The starting design is a 94-residue minibinder that lays a helix, a loop and the beginning of a strand against a pentapeptide repeat-containing protein from an Anaerolineae bacterium. All structures and outcomes here are computed predictions, untested by experiment.

Target sequence: MEDFHQRYAAGERDFSQIDLPGANLSGLDLSSANFSLAKLTGADLSGANLRQANFNGAVLQKTNLTGADCSEADLSLADLGFANLTGANLTGANMQMTILFRTRFKDTTMPDGTIR

Starting binder: GEDSEITEKDELILKALEKVQKQLYKRLKDEVKKNDDFFMIFIVDIEEDEDPNYVSFYVVINYKDKKGKKKKLLVFVRYNIKKDEVKLDIEELN

Computed backbone of the complex, before any changes:
Amino acid sequence: MEDFHQRYAAGERDFSQIDLPGANLSGLDLSSANFSLAKLTGADLSGANLRQANFNGAVLQKTNLTGADCSEADLSLADLGFANLTGANLTGANMQMTILFRTRFKDTTMPDGTIR
Amino acid sequence: GEDSEITEKDELILKALEKVQKQLYKRLKDEVKKNDDFFMIFIVDIEEDEDPNYVSFYVVINYKDKKGKKKKLLVFVRYNIKKDEVKLDIEELN
Repeated sequence: MEDFHQRYAAGERDFSQIDLPGANLSGLDLSSANFSLAKLTGADLSGANLRQANFNGAVLQKTNLTGADCSEADLSLADLGFANLTGANLTGANMQMTILFRTRFKDTTMPDGTIR
Repeated sequence: GEDSEITEKDELILKALEKVQKQLYKRLKDEVKKNDDFFMIFIVDIEEDEDPNYVSFYVVINYKDKKGKKKKLLVFVRYNIKKDEVKLDIEELN
């Protein structure tokens, strides 16, 4: 098992297809990181900087995204079932075909800039 | 804590939604306006199915076609648990 935090500290930002269920990624600067097809079920991404990050096709079920900055992120085809986006910023995010089953929106800035 | 527990039925719906997403993307990928930045797959009603091997529900898809015209699909989903397969009945609402 690779230690994500060691790779991150070394400057890596391509984590496509990484499998990190339940990982604590809170508050990290992951702007422009590649998480395409990643499996992040139950991960804590609260307060993370995810600006322009690639989550195309990622599994984000049950994630904590509270207060995360997801502006301009690619969330197309991602699965946000049961994710918590309270206070998250999705301005300009691509949410084409994103699964939103029982996803929590509260004080969330939506892709068009409106607050939900 | 969470407002409610995630039930076994909720997990089955999530499995079904993965397949629904793939089938709808394949159907719609050439029709949808490139860089349309807001679609949601909403469950609008969960049906009681007489056969316990099935979970049934409706989803709504909103998208823009290549001319920028807004389209709305009502999709009835019937998920076969044992086969791990969905059947979709798609109705365009405009």

The binder's first helix covers target L77, F82, M97, I99 and F101. Binder D10 and E11 form salt bridges with target R102 and K62, respectively, and binder Q21 hydrogen-bonds to the target backbone. Binder residues 39 to 43 run alongside target residues 96 to 101. Each mutant is made from the best binder so far, the parent sequence, and compared with it.

L14A shortens a helix leucine that rests on target F82 and F101. Predicted binding is stronger, and the edit is kept. Alanine still touches target F82, while binder S4 gains a backbone hydrogen bond to target R102. The smaller residue may let the helix settle more favorably, although binder E18 now approaches the like charge of target D79.

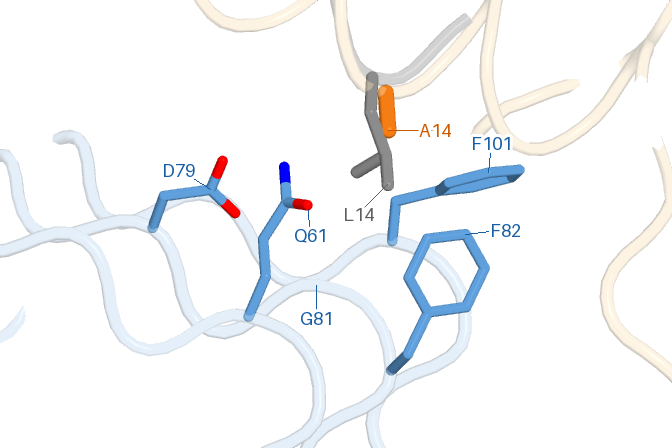
L14A near target F82 and F101, with the old side chain gray, the new one orange and target residues blue. Here and below, any dashes link polar atoms that lie close in one sampled model; a bond that most other predictions lack is treated as absent in the text.

D10I/V32T replaces the helix aspartate that touches target F82 and F101 and pairs with R102, plus a loop valine that grazes target Q96. The mutant scores far below the parent sequence. It cannot be placed reliably on the target, so its contacts are unknown, but losing the salt bridge is a plausible cause.

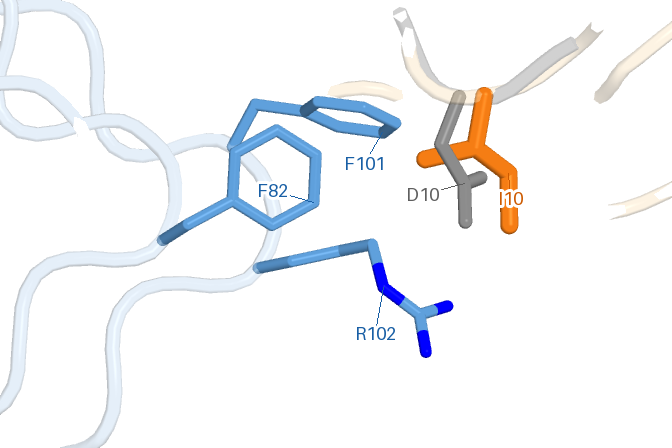
D10I with target F82, F101 and R102.

D3Y/L17F changes a loop aspartate paired with target R104 and a helix leucine lying against target I99 and F101. Together the edits are expected to hurt. Tyrosine finds no lasting contact, while phenylalanine keeps the leucine's partners. Either the lost charge or the added bulk could be responsible.

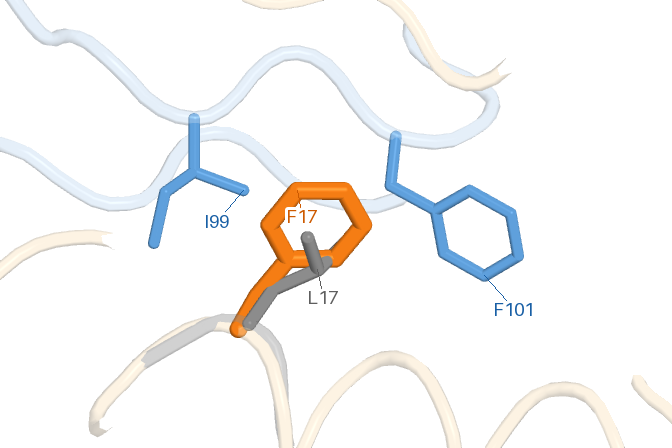
L17F beside target I99 and F101.

S4Q lengthens a loop serine that hydrogen-bonds to target R102 through both backbone and side chain. Predicted binding is essentially unchanged, and the parent sequence stays. Only the backbone bond survives, suggesting that the serine hydroxyl adds little.

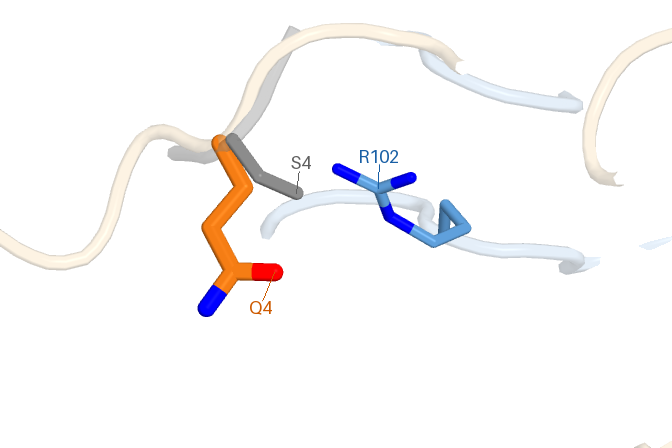
S4Q beside target R102.

D37S removes the charge from a loop residue with no stable target contact. This mutant scores about level with the parent sequence and is set aside. Serine merely brushes target A93, probably too lightly to matter.

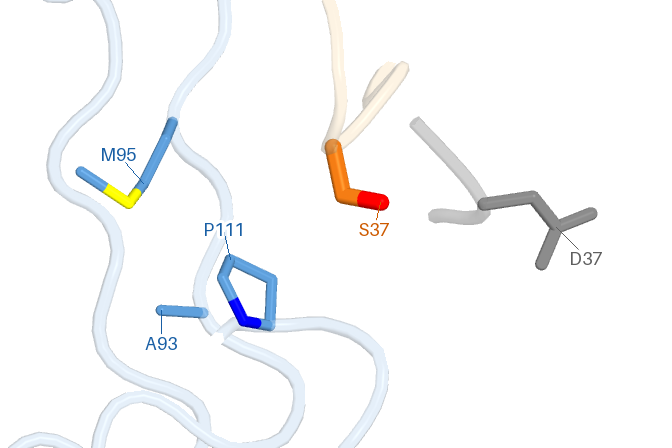
D37S near target A93, M95 and P111, with the old binder laid onto the new pose.

D10G strips away the helix side chain that meets target F82, F101 and R102. Predicted binding is far weaker. Glycine hardly reaches the two rings, and the salt bridge disappears. Binder S4 also loses its bonds to target R102, and binder I6 leaves target K62. The aspartate appears to anchor this end of the binder, and glycine may also loosen the helix.

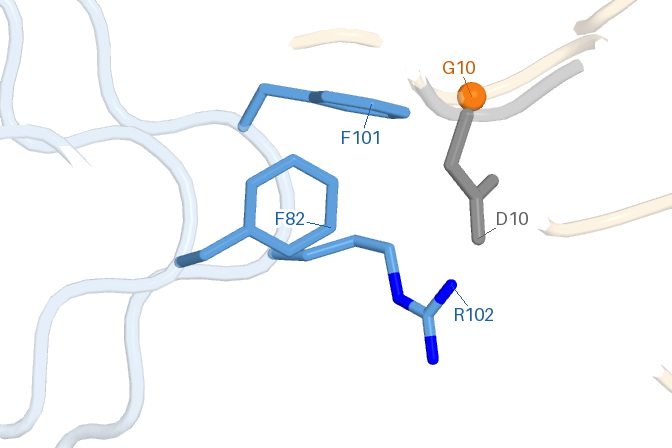
D10G with target F82, F101 and R102.

S4H/Y25R alters the serine bonded to target R102 and a helix tyrosine resting on target L77 and M97. The pair scores below the parent sequence. Histidine only skims target R102, and arginine keeps target L77 but loses M97. A charged side chain may suit this hydrophobic patch poorly, though neither edit is tested alone.

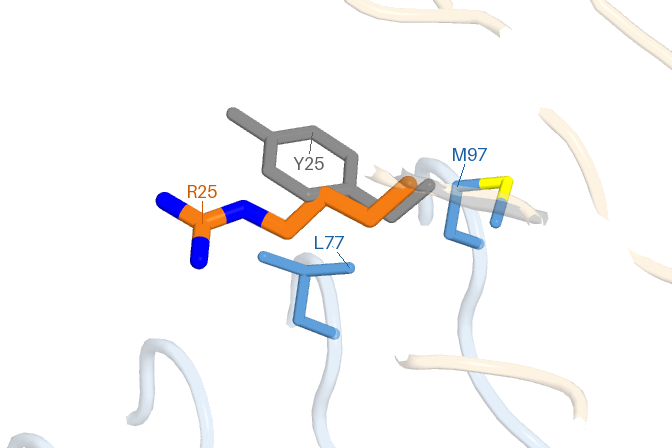
Y25R beside target L77 and M97.

V32T, now alone, adds a hydroxyl to the loop position that grazes target Q96. It is expected to make little difference and is not kept. The light contact persists, though binder S4 loses a hydrogen bond to target R102. This points to D10I as the likely source of the large drop in D10I/V32T.

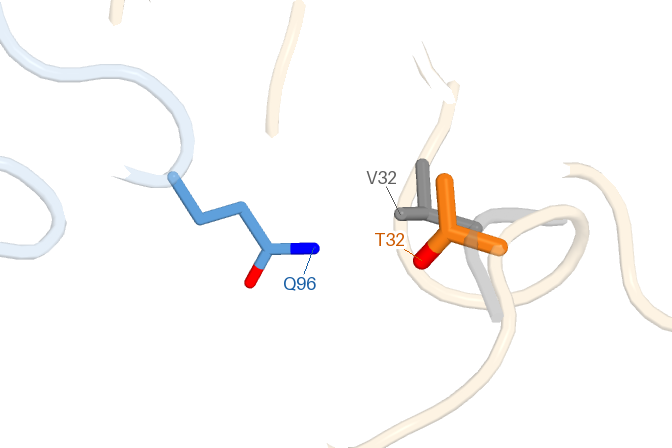
V32T beside target Q96.

I13W/M40V enlarges a helix isoleucine on target F101 and shortens a loop methionine lightly touching target M95, M97, T98 and L100. Predicted binding is much weaker. Tryptophan still meets target F101, while valine brushes only target M95 and T98. These modest changes do not explain so large a drop, although crowding by tryptophan or the shorter reach of valine could contribute.

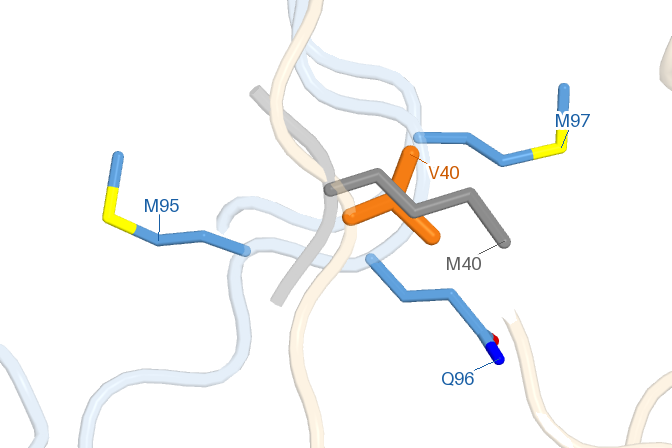
M40V near target M95, Q96 and M97.

D37S/F39A/F42E changes the free loop aspartate and two phenylalanines, one in the loop grazing target M95 and one in the strand grazing target L100. The mutant scores above the parent sequence and replaces it. Serine meets target P111, alanine touches target Q96 and bonds backbone to backbone with M97, and glutamate lies on target L100 and forms a salt bridge with R116. Binder L24 also meets target M97, and binder E18 no longer sits close to target D79. Shedding poorly engaged rings may let the chain fit more closely, but no single edit can take the credit.

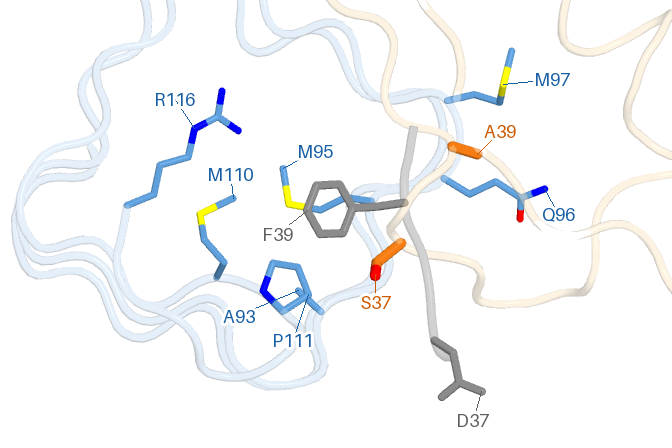
F39A and D37S near target Q96, M97 and P111.

D10Q/E42A neutralizes the helix and strand residues paired with target R102 and R116, respectively. The combination is expected to hurt. Glutamine preserves the packing without the salt bridge, and alanine makes no lasting contact. Binder S4, L28 and V32 lose contacts too, and binder E18 again nears target D79. Acidic partners for these arginines seem useful, though their shares cannot be separated.

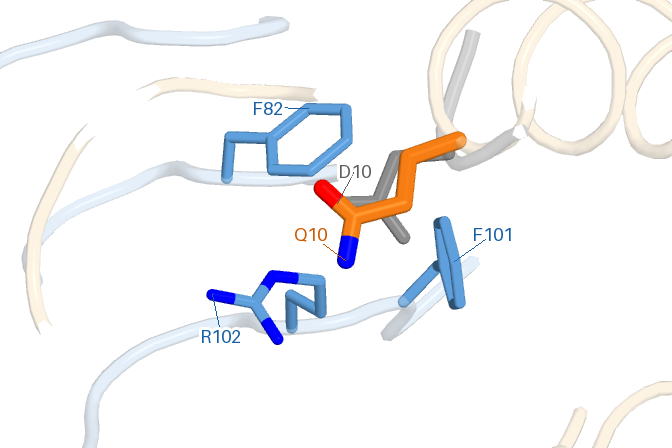
D10Q with target F82, F101 and R102.

D36S/M40F edits a loop aspartate that skims target Q96 and the methionine now resting on target M95 and L100. Predicted binding holds about steady, so the parent sequence remains. Serine brushes target M95 and Q96, phenylalanine lies on target T98 and L100, and binder L24 leaves target M97. This looks like an even exchange of contacts.

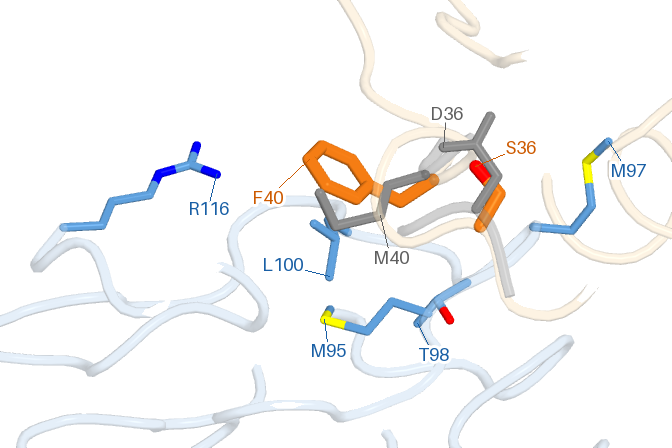
M40F and D36S near target M95, T98 and L100.

F38Q replaces a loop phenylalanine that has no steady partner in the parent sequence. The edit is expected to help and is carried forward. Glutamine lies against target P111 and D112 and hydrogen-bonds to the latter. Binder S37 gains contact with target N94 and a backbone bond with M95, and binder I46 reaches target F101, although binder L24, L28 and V32 lose contacts. An amide probably suits this polar edge because it can donate a hydrogen bond to aspartate, which the ring cannot.

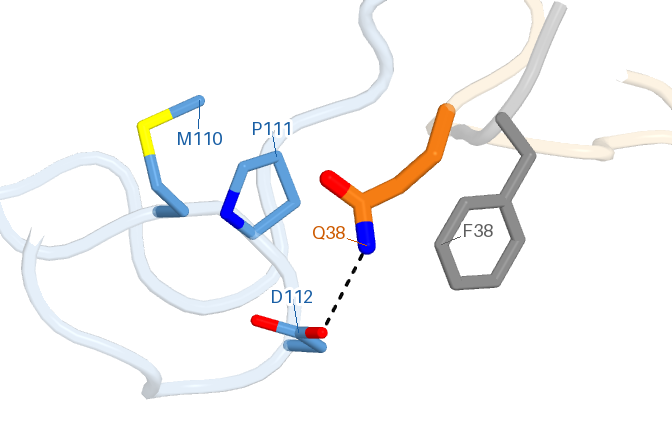
F38Q with target M110, P111 and D112.

M40P puts proline in place of the loop methionine on target M95 and L100. Predicted binding is weaker. Proline retains only target L100, and binder Q38 loses its hold on target P111 and D112. Proline's constrained backbone probably bends the loop away from its preferred path.

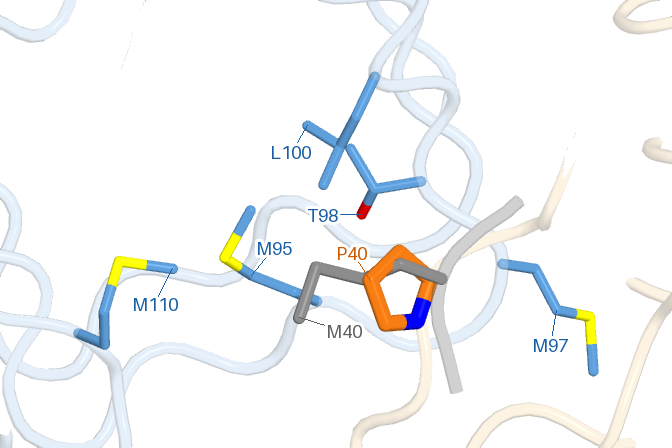
M40P near target M95, L100 and M110.

E18Y exchanges a helix glutamate at the fringe of target I99 for an aromatic residue. The mutant scores about the same as the parent sequence and is not adopted. Tyrosine stays just as peripheral, which may explain the tolerance. Elsewhere, binder M40 gains target M110 while binder S37 loses target N94.

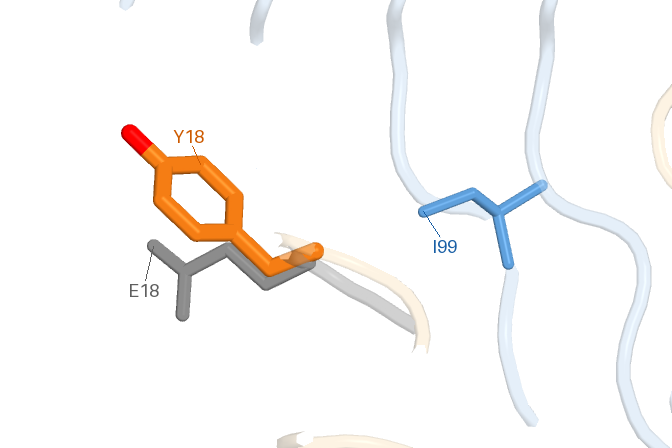
E18Y beside target I99.

L17M/I43V changes the helix leucine on target I99 and F101 and a strand isoleucine on target F101. Predicted binding is stronger, and both edits are kept. Methionine rests on target I99 alone, while valine keeps target F101 and adds a backbone bond with L100. Binder S37 and I41 lose contact with target N94 and I99, respectively. A flexible methionine and a smaller valine may together let the strand draw closer.

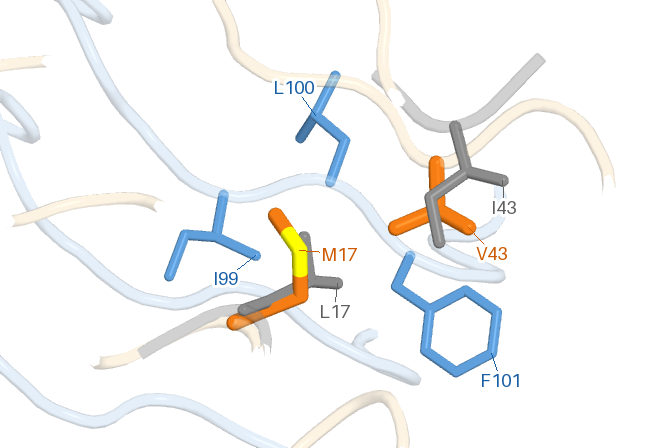
I43V and L17M with target I99, L100 and F101.

The best design overall carries L14A/L17M/D37S/F38Q/F39A/F42E/I43V. It scores far above the start, and its interface is predicted with confidence.

Final binder: GEDSEITEKDELIAKAMEKVQKQLYKRLKDEVKKNDSQAMIEVVDIEEDEDPNYVSFYVVINYKDKKGKKKKLLVFVRYNIKKDEVKLDIEELN

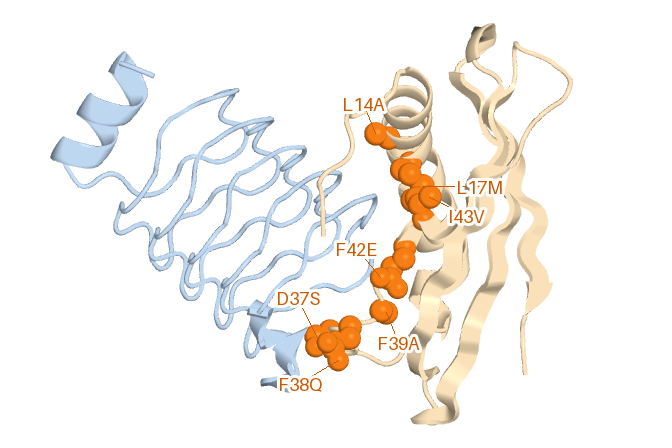
The whole final complex, with the target pale blue, the binder pale orange and side chains that differ from the start as orange spheres.

Against this target, the predictions favor a helix with modestly sized hydrophobic residues, binder I13, A14 and M17, over target F82, I99 and F101. Farther along, binder Q21 bonds to the target backbone and binder Y25 covers target L77 and M97. Acidic binder residues D3, D10 and E11 face target R104, R102 and K62, respectively, with the clearest evidence for aspartate at position 10.

They also favor a binder segment from 37 to 43 that pairs its backbone with target residues 95 to 100. It carries small residues at 37 and 39, a hydrogen-bond donor at 38, a sizeable hydrophobic residue at 40, isoleucine at 41, glutamate at 42 and valine at 43, although several of these are assessed only in combination and position 41 is never varied. The predictions argue against removing binder D10 or placing proline at 40 and, less certainly, against large rings at 13 or 17, arginine at 25 and valine at 40.